# Designing a minibinder for ribosomal protein uS5

The target is bacterial uS5, a protein of the small ribosomal subunit: MQRQQRGQRDRNRDREQESNEIESVVNIRRVAKTVAGGRRFTFNALMVVGDGDGRVGMGQGRAGEVPDAIRKGSSNAKRNMISVPRNGTTIPQQIVSKYDGAKVLLKPAAPGTGVRAGAAVRAVIEAAGIKDILTKSLGSANHTNIVRATLKGLQQMRALPERNPKGNSASKDEAPKDETLGDQTSDASQEEAQ

The starting binder has three helices and 81 residues: DDEEYFEKAKEYLLEFLKKKKDGKAIAKRWLENAKEEKAKIKEFKEKAGDDPYKQEEYDDELYDAEKMIELFEELIEKVDQ

Predicted structure:
């Protein structure tokens, strides 16, 4: 009978930490296909989940009923969270990212600029905790691919700003993929990304 | 059967939105997304020409987009009630 005691010692602290998770239902759409015997329907929910502090993921849930699609999408987003490099309240560098027809430009912005983005990009940016950024969506209007392009671009940014123009040797330290290589990246991406 | 699933989706989403501070704004965003998608599907359908397989696929996608627009319009109307 100890259930109701769980909040007594930390009632004023735990609530604030649990509210850090940001969940967005970015889009809900219906997919129907005519098959033998009638039409088959699924709902697709595009979810973005983040901690507002540099971690964000997206997930797509497909199910015959919307609640199931949302739950699946949220679970998938939580399992596929990435760490996003940030420079203060913005991103460290400009990038153009492409995914399957979607093309998204992400540009650093000065403090106080705010988030300038359409809904799909904004969901990712805000869930990641980026406060200042300029973005432009330059391709497909497919919200799923826009979210994927945004995450891809954020993930591809270097976490380390270029520090000293040490001449030619600093960049030559080569992180060719050979030694640090596919062993790690293919291993990790292969297990969770599916 | 499909209408039953749409009614269940509508009931769930209405309850979901009523629990949100900005539920009406969320539904309006979903409606905007569905309208944009419908417009893009129409554009792709016109560009596909006489390909009967692509025309059928786009008609299915248009049907789905139209049903979602109707659903979101209903949510927007009812979320304040």
């Amino acid at each position: 009978m100890q259930r109701q005691q769980r909040g007594q010692r930390d009632r004023n602290r735990d609530r604030e930490q649990e509210s850090n998770e940001i969940e967005s239902v970015v889009n809900i759409r219906r997919v129907a296909k005519t098959v033998a015997g009638g039409r088959r329907f699924t709902f697709n929910a595009l979810m973005v989940v983040g901690d507002g502090d540099g971690r964000v993921g997206m997930g797509q849930g497909r199910a015959g009923e919307v609640p199931d699609a949302i739950r699946k999408g949220s679970s998938n987003a939580k399992r596929n969270m990435i760490s996003v490099p940030r420079n203060g309240t913005t991103i460290p560098q400009q990038i153009v990212s492409k995914y399957d027809g979607a093309k998204v430009l992400l540009k650093p912005a000065a403090p106080g600029t705010g988030v300038r983005a359409g809904a799909a990009v904004r969901a990712v940016i805000e869930a990641a905790g980026i406060k200042d950024i300029l973005t432009k969506s330059l391709g497909s209007a497919n919200h799923t691919n826009i979210v994927r392009a945004t995450l891809k671009g954020l993930q591809q940014m270097r976490a380390l700003p270029e520090r000293n123009p040490k001449g030619n040797s600093a960049s030559k330290d080569e992180a060719p993929k050979d030694e640090t290589l596919g062993d790690q990246t293919s291993d990790a991406s292969q297990e969770e990304a599916q | 059967d499909d209408e039953e699933y749409f009614e269940k989706a509508k009931e769930y989403l209405l309850e979901f939105l009523k629990k949100k501070k900005d539920g009406k704004a969320i539904a309006k965003r979903w409606l905007e997304n569905a309208k944009e998608e419908k417009a893009k599907i129409k554009e792709f359908k016109e560009k596909a020409g006489d390909d009967p397989y692509k025309q059928e696929e786009y008609d299915d996608e248009l049907y789905d987009a139209e049903k979602m627009i109707e659903l979101f319009e209903e949510l927007i109307e009812k979320v304040d009630q």

The site centers on target strands that offer hydrophobic V25, I28, F41 and F43 alongside positively charged R30 and R39. Nearby, a target helix presents V66, P67 and I70, and a loop carries A141 and N142. The binder's first helix lies against F43, V66 and P67, its second runs along V25 to R29, and its third reaches R30 and R39.

All structures and binding outcomes here are computed, and none has been tested by experiment. Each variant is built on, and compared with, the best design so far, called the template. Edits always name binder residues.

## 1. What does A9F do?

A9F is predicted to destabilize the complex greatly. In the template, this first-helix alanine nestles against the target's F43 and V66. With phenylalanine, the model finds no reliable placement for the binder. The likely reason is space: both neighbors are hydrophobic, but a gap that suits a methyl group may not admit a ring.

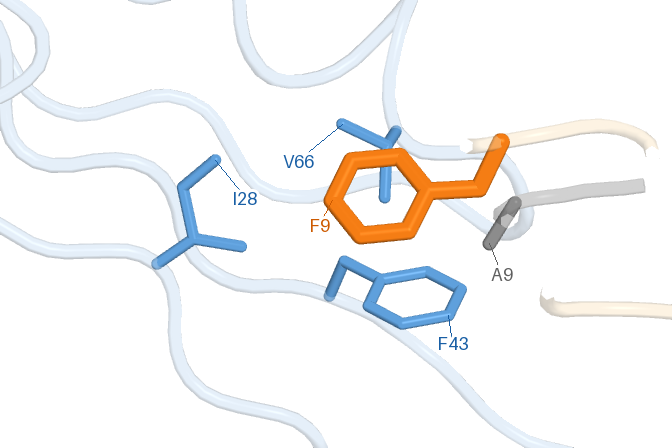
A9F is shown with target I28, F43 and V66, with the old side chain gray, the new one orange and target residues blue. In every panel, a dashed line is a polar contact in that particular model; the description keeps to bonds found in a majority of the models.

## 2. How does A9R/D60N fare?

This variant is far less likely to bind, by the model, and its position on the target is uncertain. Arginine brings length and charge to the hydrophobic spot beside target F43 and V66. In the third helix, asparagine gives up the negative charge that paired D60 with target R39. Either could hurt, though the first fits the idea that position 9 has little room.

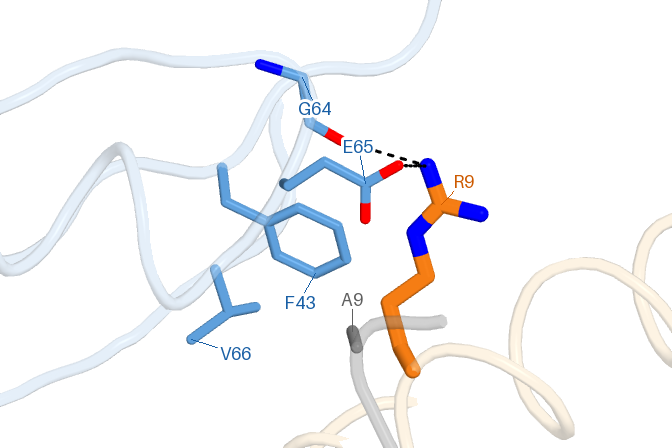
A9R is shown with target F43, G64, E65 and V66.

## 3. What comes of Y12R/D64T?

Y12R/D64T is predicted to destabilize the complex severely, leaving no dependable structure to inspect. The first helix's Y12 covers target V66 and P67, a nonpolar surface that probably suits a ring better than a charged arginine. The third helix's D64 rests against target R30, where threonine introduces a branch and removes a charge. The two effects cannot be separated.

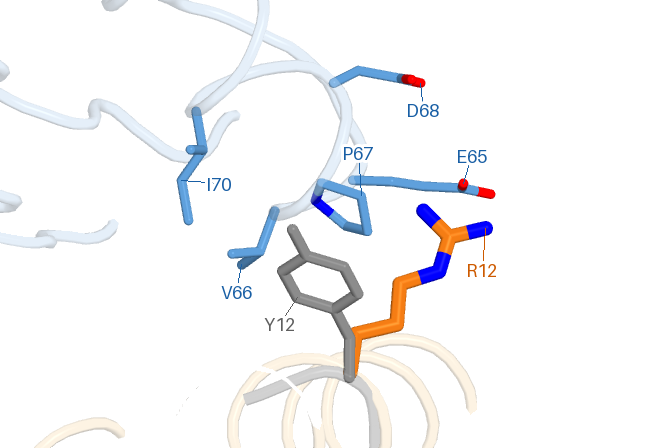
Y12R, with the variant laid onto the earlier design's pose, is shown with target E65, V66, P67, D68 and I70.

## 4. What happens with D2M/F16W?

The pair is less likely to bind, by the model. D2, at the start of the first helix, only grazes target R30 and F41, while F16 sits against target V25. Tryptophan may be too bulky there, or the acid at position 2 may be missed. The variant cannot be placed with any certainty, so both ideas are tentative.

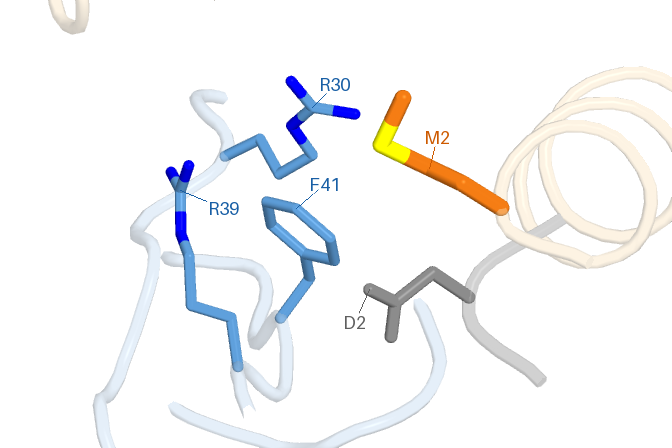
D2M is shown with target R30, R39 and F41.

## 5. What is the effect of Y12F/E36Y?

Y12F/E36Y is predicted to stabilize the complex, and it becomes the template. F12 keeps the contact with target V66 and P67 while shedding a hydroxyl that this nonpolar patch has little apparent use for. In the second helix, E36 only brushes target H143, whereas Y36 lays its ring against A141.

The binder also shifts. Its Y5 now meets target R30 and F41 and hydrogen bonds to the backbone of G64, while binder A9, K40 and M68 lose contact with target V66, A141 and R29, respectively. The gain may come from either edit or from the new seating.

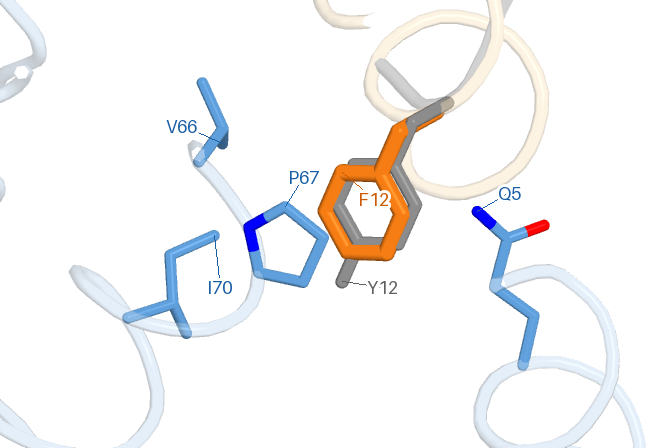
Y12F, with the old binder laid onto the new pose, is shown with target Q5, V66, P67 and I70.

## 6. Where does D2V/F12W lead?

It leads to a design that is much less likely to bind, by the model. In the current template, D2 forms a salt bridge with target R30, which valine cannot make. W12 touches target P67 and I70 but leaves V66. The binder moves again, and its Y5 comes away from R30. Both the lost charge and an oversized ring are plausible causes.

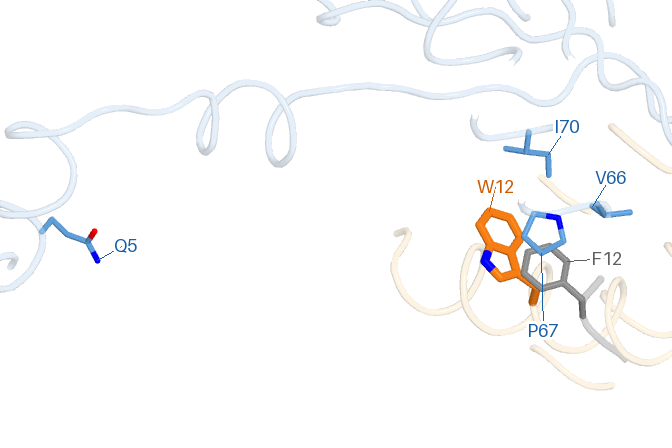
F12W is shown with target Q5, V66, P67 and I70.

## 7. What does Y5E/Y53E change?

This pair is predicted to stabilize the complex, and both edits carry forward. Y5, in the first helix, lies against target R30, F41 and F43 and hydrogen bonds to the backbones of F41 and G64. Glutamate surrenders most of this, but keeps F43 and forms a salt bridge with R30.

Binder E37 also pairs with target R29, although the binder's own R29 now approaches the like-charged target R122. Position 53, in the third helix, has no lasting target contact before or after. Both edits add negative charge, which may suit this arginine-rich site.

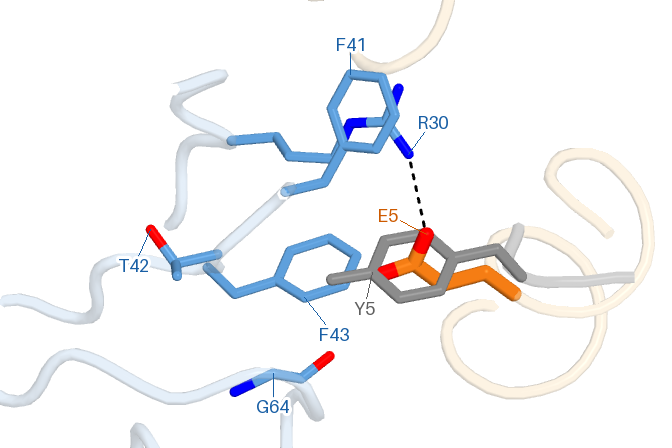
Y5E is shown with target R30, F41, T42, F43 and G64.

## 8. How does E5D/F12Y compare?

E5D/F12Y is far less likely to bind, by the model. The shorter aspartate still pairs with target R30 but no longer reaches F43. Y12 keeps target V66 and P67 but lacks the I70 contact that F12 now has. Salt bridges from binder E37 to target R29 and from binder D64 to target R30 also disappear. Reach and hydrophobic coverage may therefore matter even in conservative swaps.

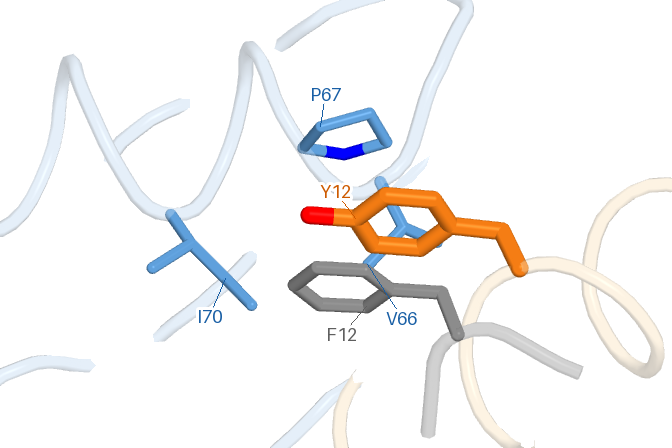
F12Y is shown with target V66, P67 and I70.

## 9. What follows from F6L/E43N?

The predicted stability is essentially unchanged, so the template stays. Leucine takes over the first-helix phenylalanine's contact with target R30, suggesting that an aromatic ring is not essential here. Position 43, in the second helix, stays clear of the target. Binder D64 gains a hydrogen bond to the backbone of target A32, while binder E37 loses its bridge to target R29.

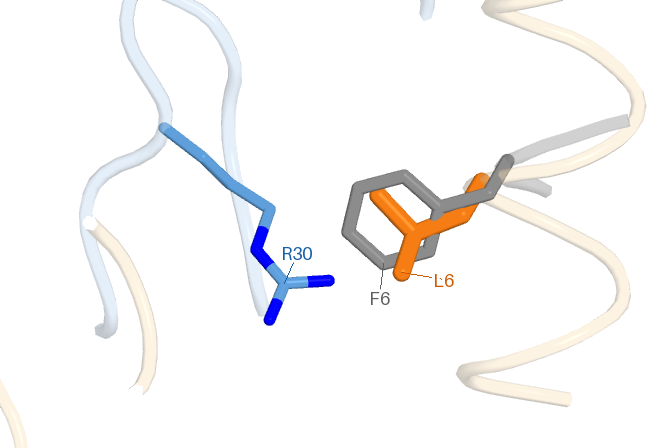
F6L is shown with target R30.

## 10. What does E5Y/F72Y bring?

It brings a large predicted destabilization of the complex. The restored Y5 only skims target F43 and G64, without its earlier contacts or glutamate's bridge to R30. In the third helix, Y72 turns a faint contact with target I28 into a hydrogen bond to its backbone.

Binder D2 gains target F41, but binder F6 comes off R30 and binder W30 comes off I28. The new hydrogen bond apparently cannot make up for these losses.

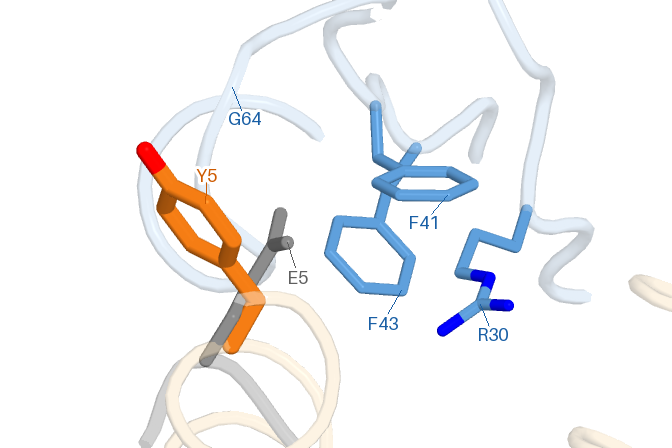
E5Y is shown with target R30, F41, F43 and G64.

## 11. How does L13I/K20L turn out?

By the model, this variant is much less likely to bind, and it has no trustworthy placement. L13, in the first helix, fits against target I28 and V66. Isoleucine is equally hydrophobic but branches nearer the backbone, which may spoil that fit and is less favorable in a helix. The loop residue K20 is only marginally in contact with target E23, though losing its charge could contribute.

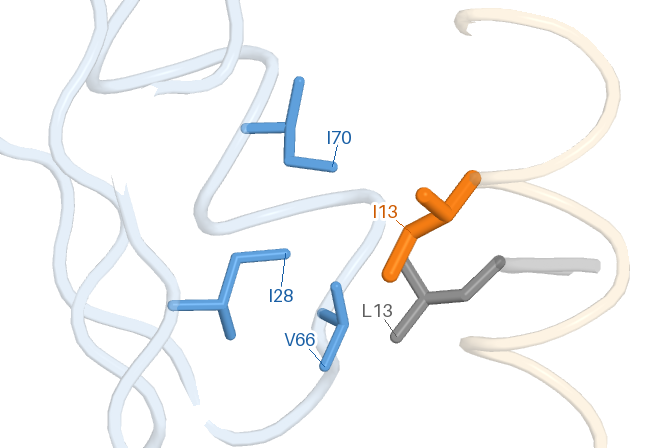
L13I is shown with target I28, V66 and I70.

## 12. What is the result of D2N/F6R?

D2N/F6R is predicted to destabilize the complex sharply. N2 trades the salt bridge with target R30 for a contact with F41. R6 holds no lasting target contact, whereas F6 leans on R30. Replacing an acid and a hydrophobic neighbor in this way probably makes the binder less welcoming to a positive side chain. Binder A9 also loses target F43, while binder D64 gains a hydrogen bond to the backbone of target A32.

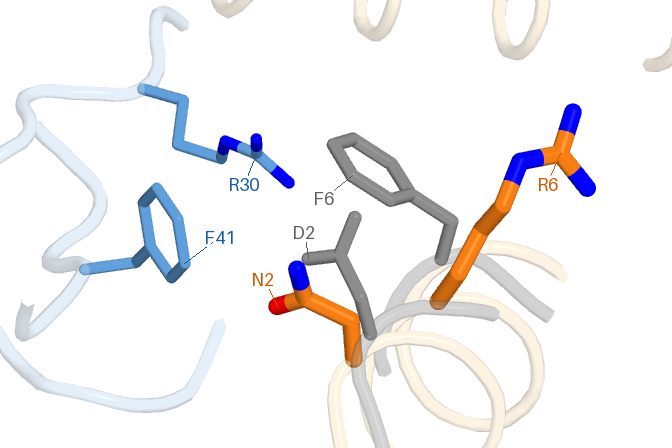
D2N and F6R are shown with target R30 and F41.

## 13. What does D64A do on its own?

D64A is predicted to stabilize the complex and becomes the template. Aspartate both touches target R30 and forms a salt bridge with it. Alanine gives up the bridge but contacts R30 and F41, and the neighboring binder Y63 now meets F41 too. Binder E5, meanwhile, sits near the like-charged target E65.

This lone edit shows that a salt bridge can be dispensable in the model. A small, helix-friendly side chain probably lets the third helix settle against F41, while binder D2 still balances the charge of R30.

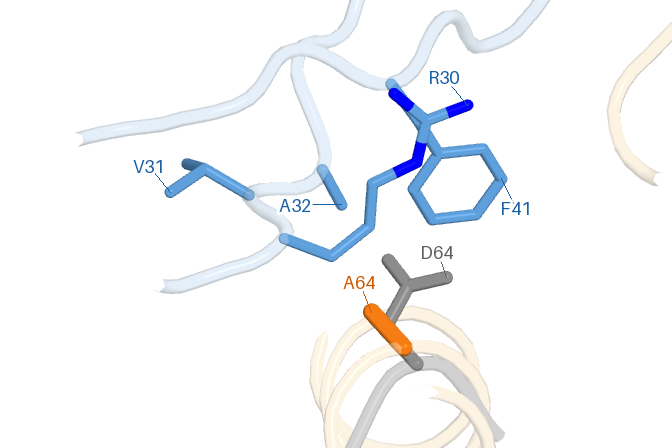
D64A is shown with target R30, V31, A32 and F41.

## 14. What difference does R29N/D59N make?

The variant is more likely to bind, by the model, and both edits join the template. In the second helix, N29 touches target A119 just as arginine does. Position 59, in the third helix, has no persistent target contact in either form. These contacts do not explain the gain. Removing a positive charge near target R122, seen in variant 7, is one possibility.

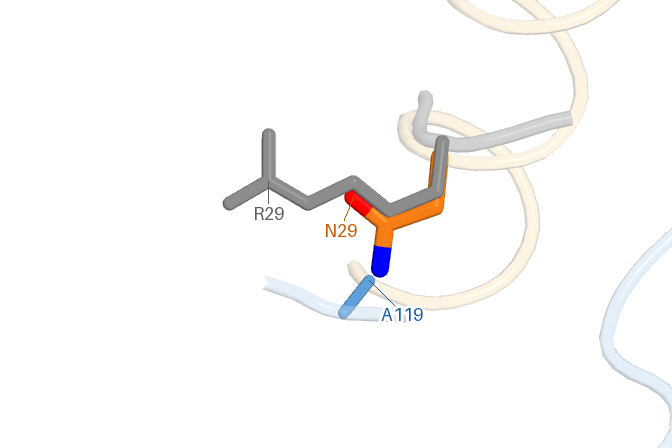
R29N is shown with target A119.

## 15. What does F12V do on its own?

F12V is predicted to destabilize the complex greatly. Phenylalanine spans target V66, P67 and I70, whereas valine reaches only P67. Binder Y36 also loses target N142.

Elsewhere, binder E5 leaves target E65 to pair with R30, binder A9 meets target V66, and binder K20 hydrogen bonds to the backbone of target E23. These gains fall short, suggesting that position 12 needs enough hydrophobic surface to cover the whole patch.

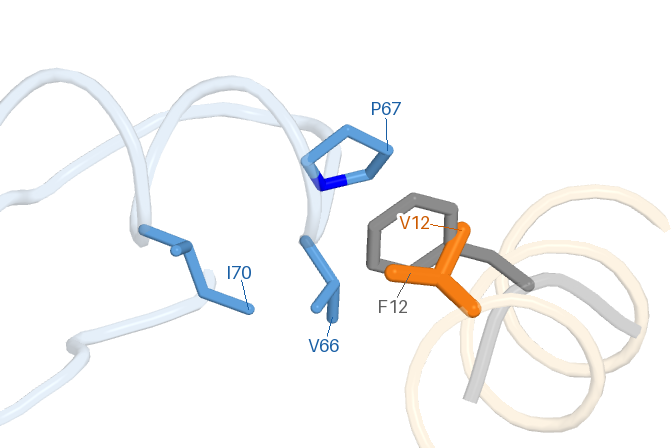
F12V is shown with target V66, P67 and I70.

## 16. How does D2M/F72W perform?

It is less likely to bind, by the model. W72 makes fuller contact with target I28 than F72 does, but M2 only grazes target R30, where aspartate forms a salt bridge. Binder E5 moves from target E65 to pair with R30, and binder E37 loses its bridge to target R29. Every variant replacing D2 has fared worse, which hints that its charge helps, although each also carries another edit.

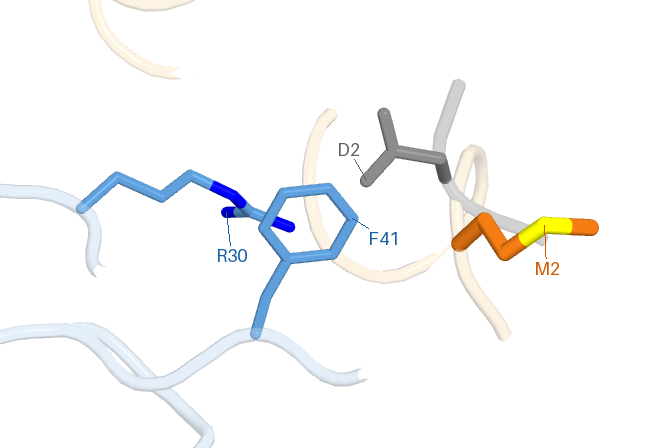
D2M is shown with target R30 and F41.

## 17. What happens with E37V/A64W?

E37V/A64W is predicted to destabilize the complex severely, and the model cannot settle on a bound arrangement. E37, in the second helix, lies along target R29 and forms a salt bridge that valine cannot supply. Tryptophan probably crowds the space that A64 occupies against target R30 and F41. Either edit could be responsible.

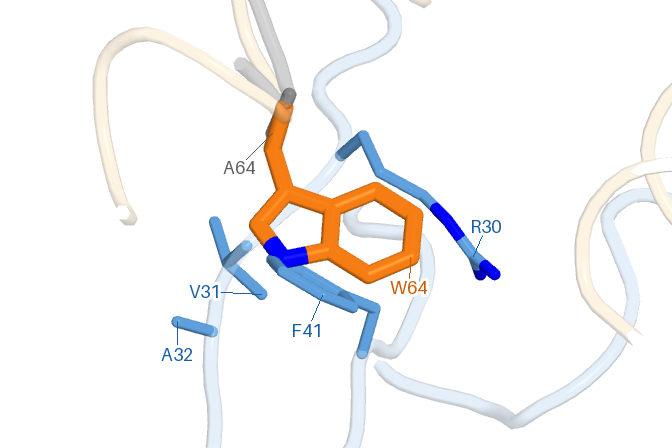
A64W, with the variant laid onto the earlier design's pose, is shown with target R30, V31, A32 and F41.

## What does this target want from a binder?

The best design overall is variant 14, carrying Y5E/Y12F/R29N/E36Y/Y53E/D59N/D64A: DDEEEFEKAKEFLLEFLKKKKDGKAIAKNWLENAKYEKAKIKEFKEKAGDDPEKQEEYNDELYAAEKMIELFEELIEKVDQ

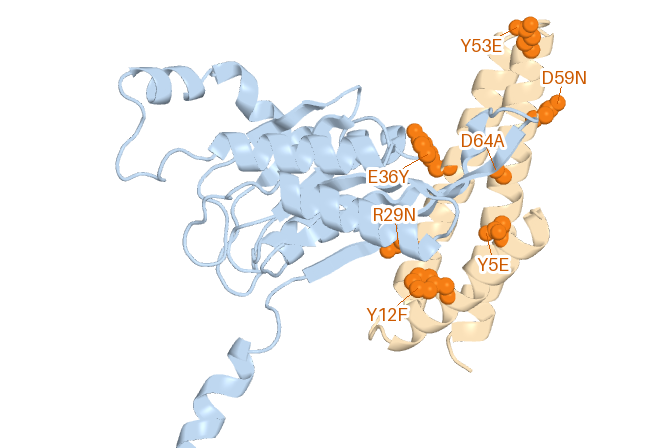
The whole final complex is shown with the target pale blue, the binder pale orange and side chains that differ from the start as orange spheres.

By the model, it is far more likely to bind than the starting design, and its interface is predicted with confidence.

The predictions favor a closely fitted hydrophobic center. Binder position 12 does best with phenylalanine across target V66, P67 and I70, supported by binder L13 against I28 and V66 and binder F16 against V25. Positions 9 and 64 favor alanine, next to target F43 and F41, respectively. Position 6 accepts phenylalanine or leucine beside target R30.

Binder W30 and N33 hydrogen bond to the target backbone at V25 and V26, and binder M68 rests on I28, R30 and F43, though none of them is varied here. Binder Y36 extends the interface to target A141 and N142.

Around this center, the predictions favor complementary charges: binder D2, E37 and D60 pair with target R30, R29 and R39, and binder K8 with target E65. Glutamate is also favored at position 5, although its bridge to R30 is absent from the final model.

The changes to avoid are bulk at 9 and 64, a small, charged or oversized side chain at 12, early branching at 13, and arginine at 6. Only A9F, F12V and D64A are tested alone, so the preferences at those positions are the best supported.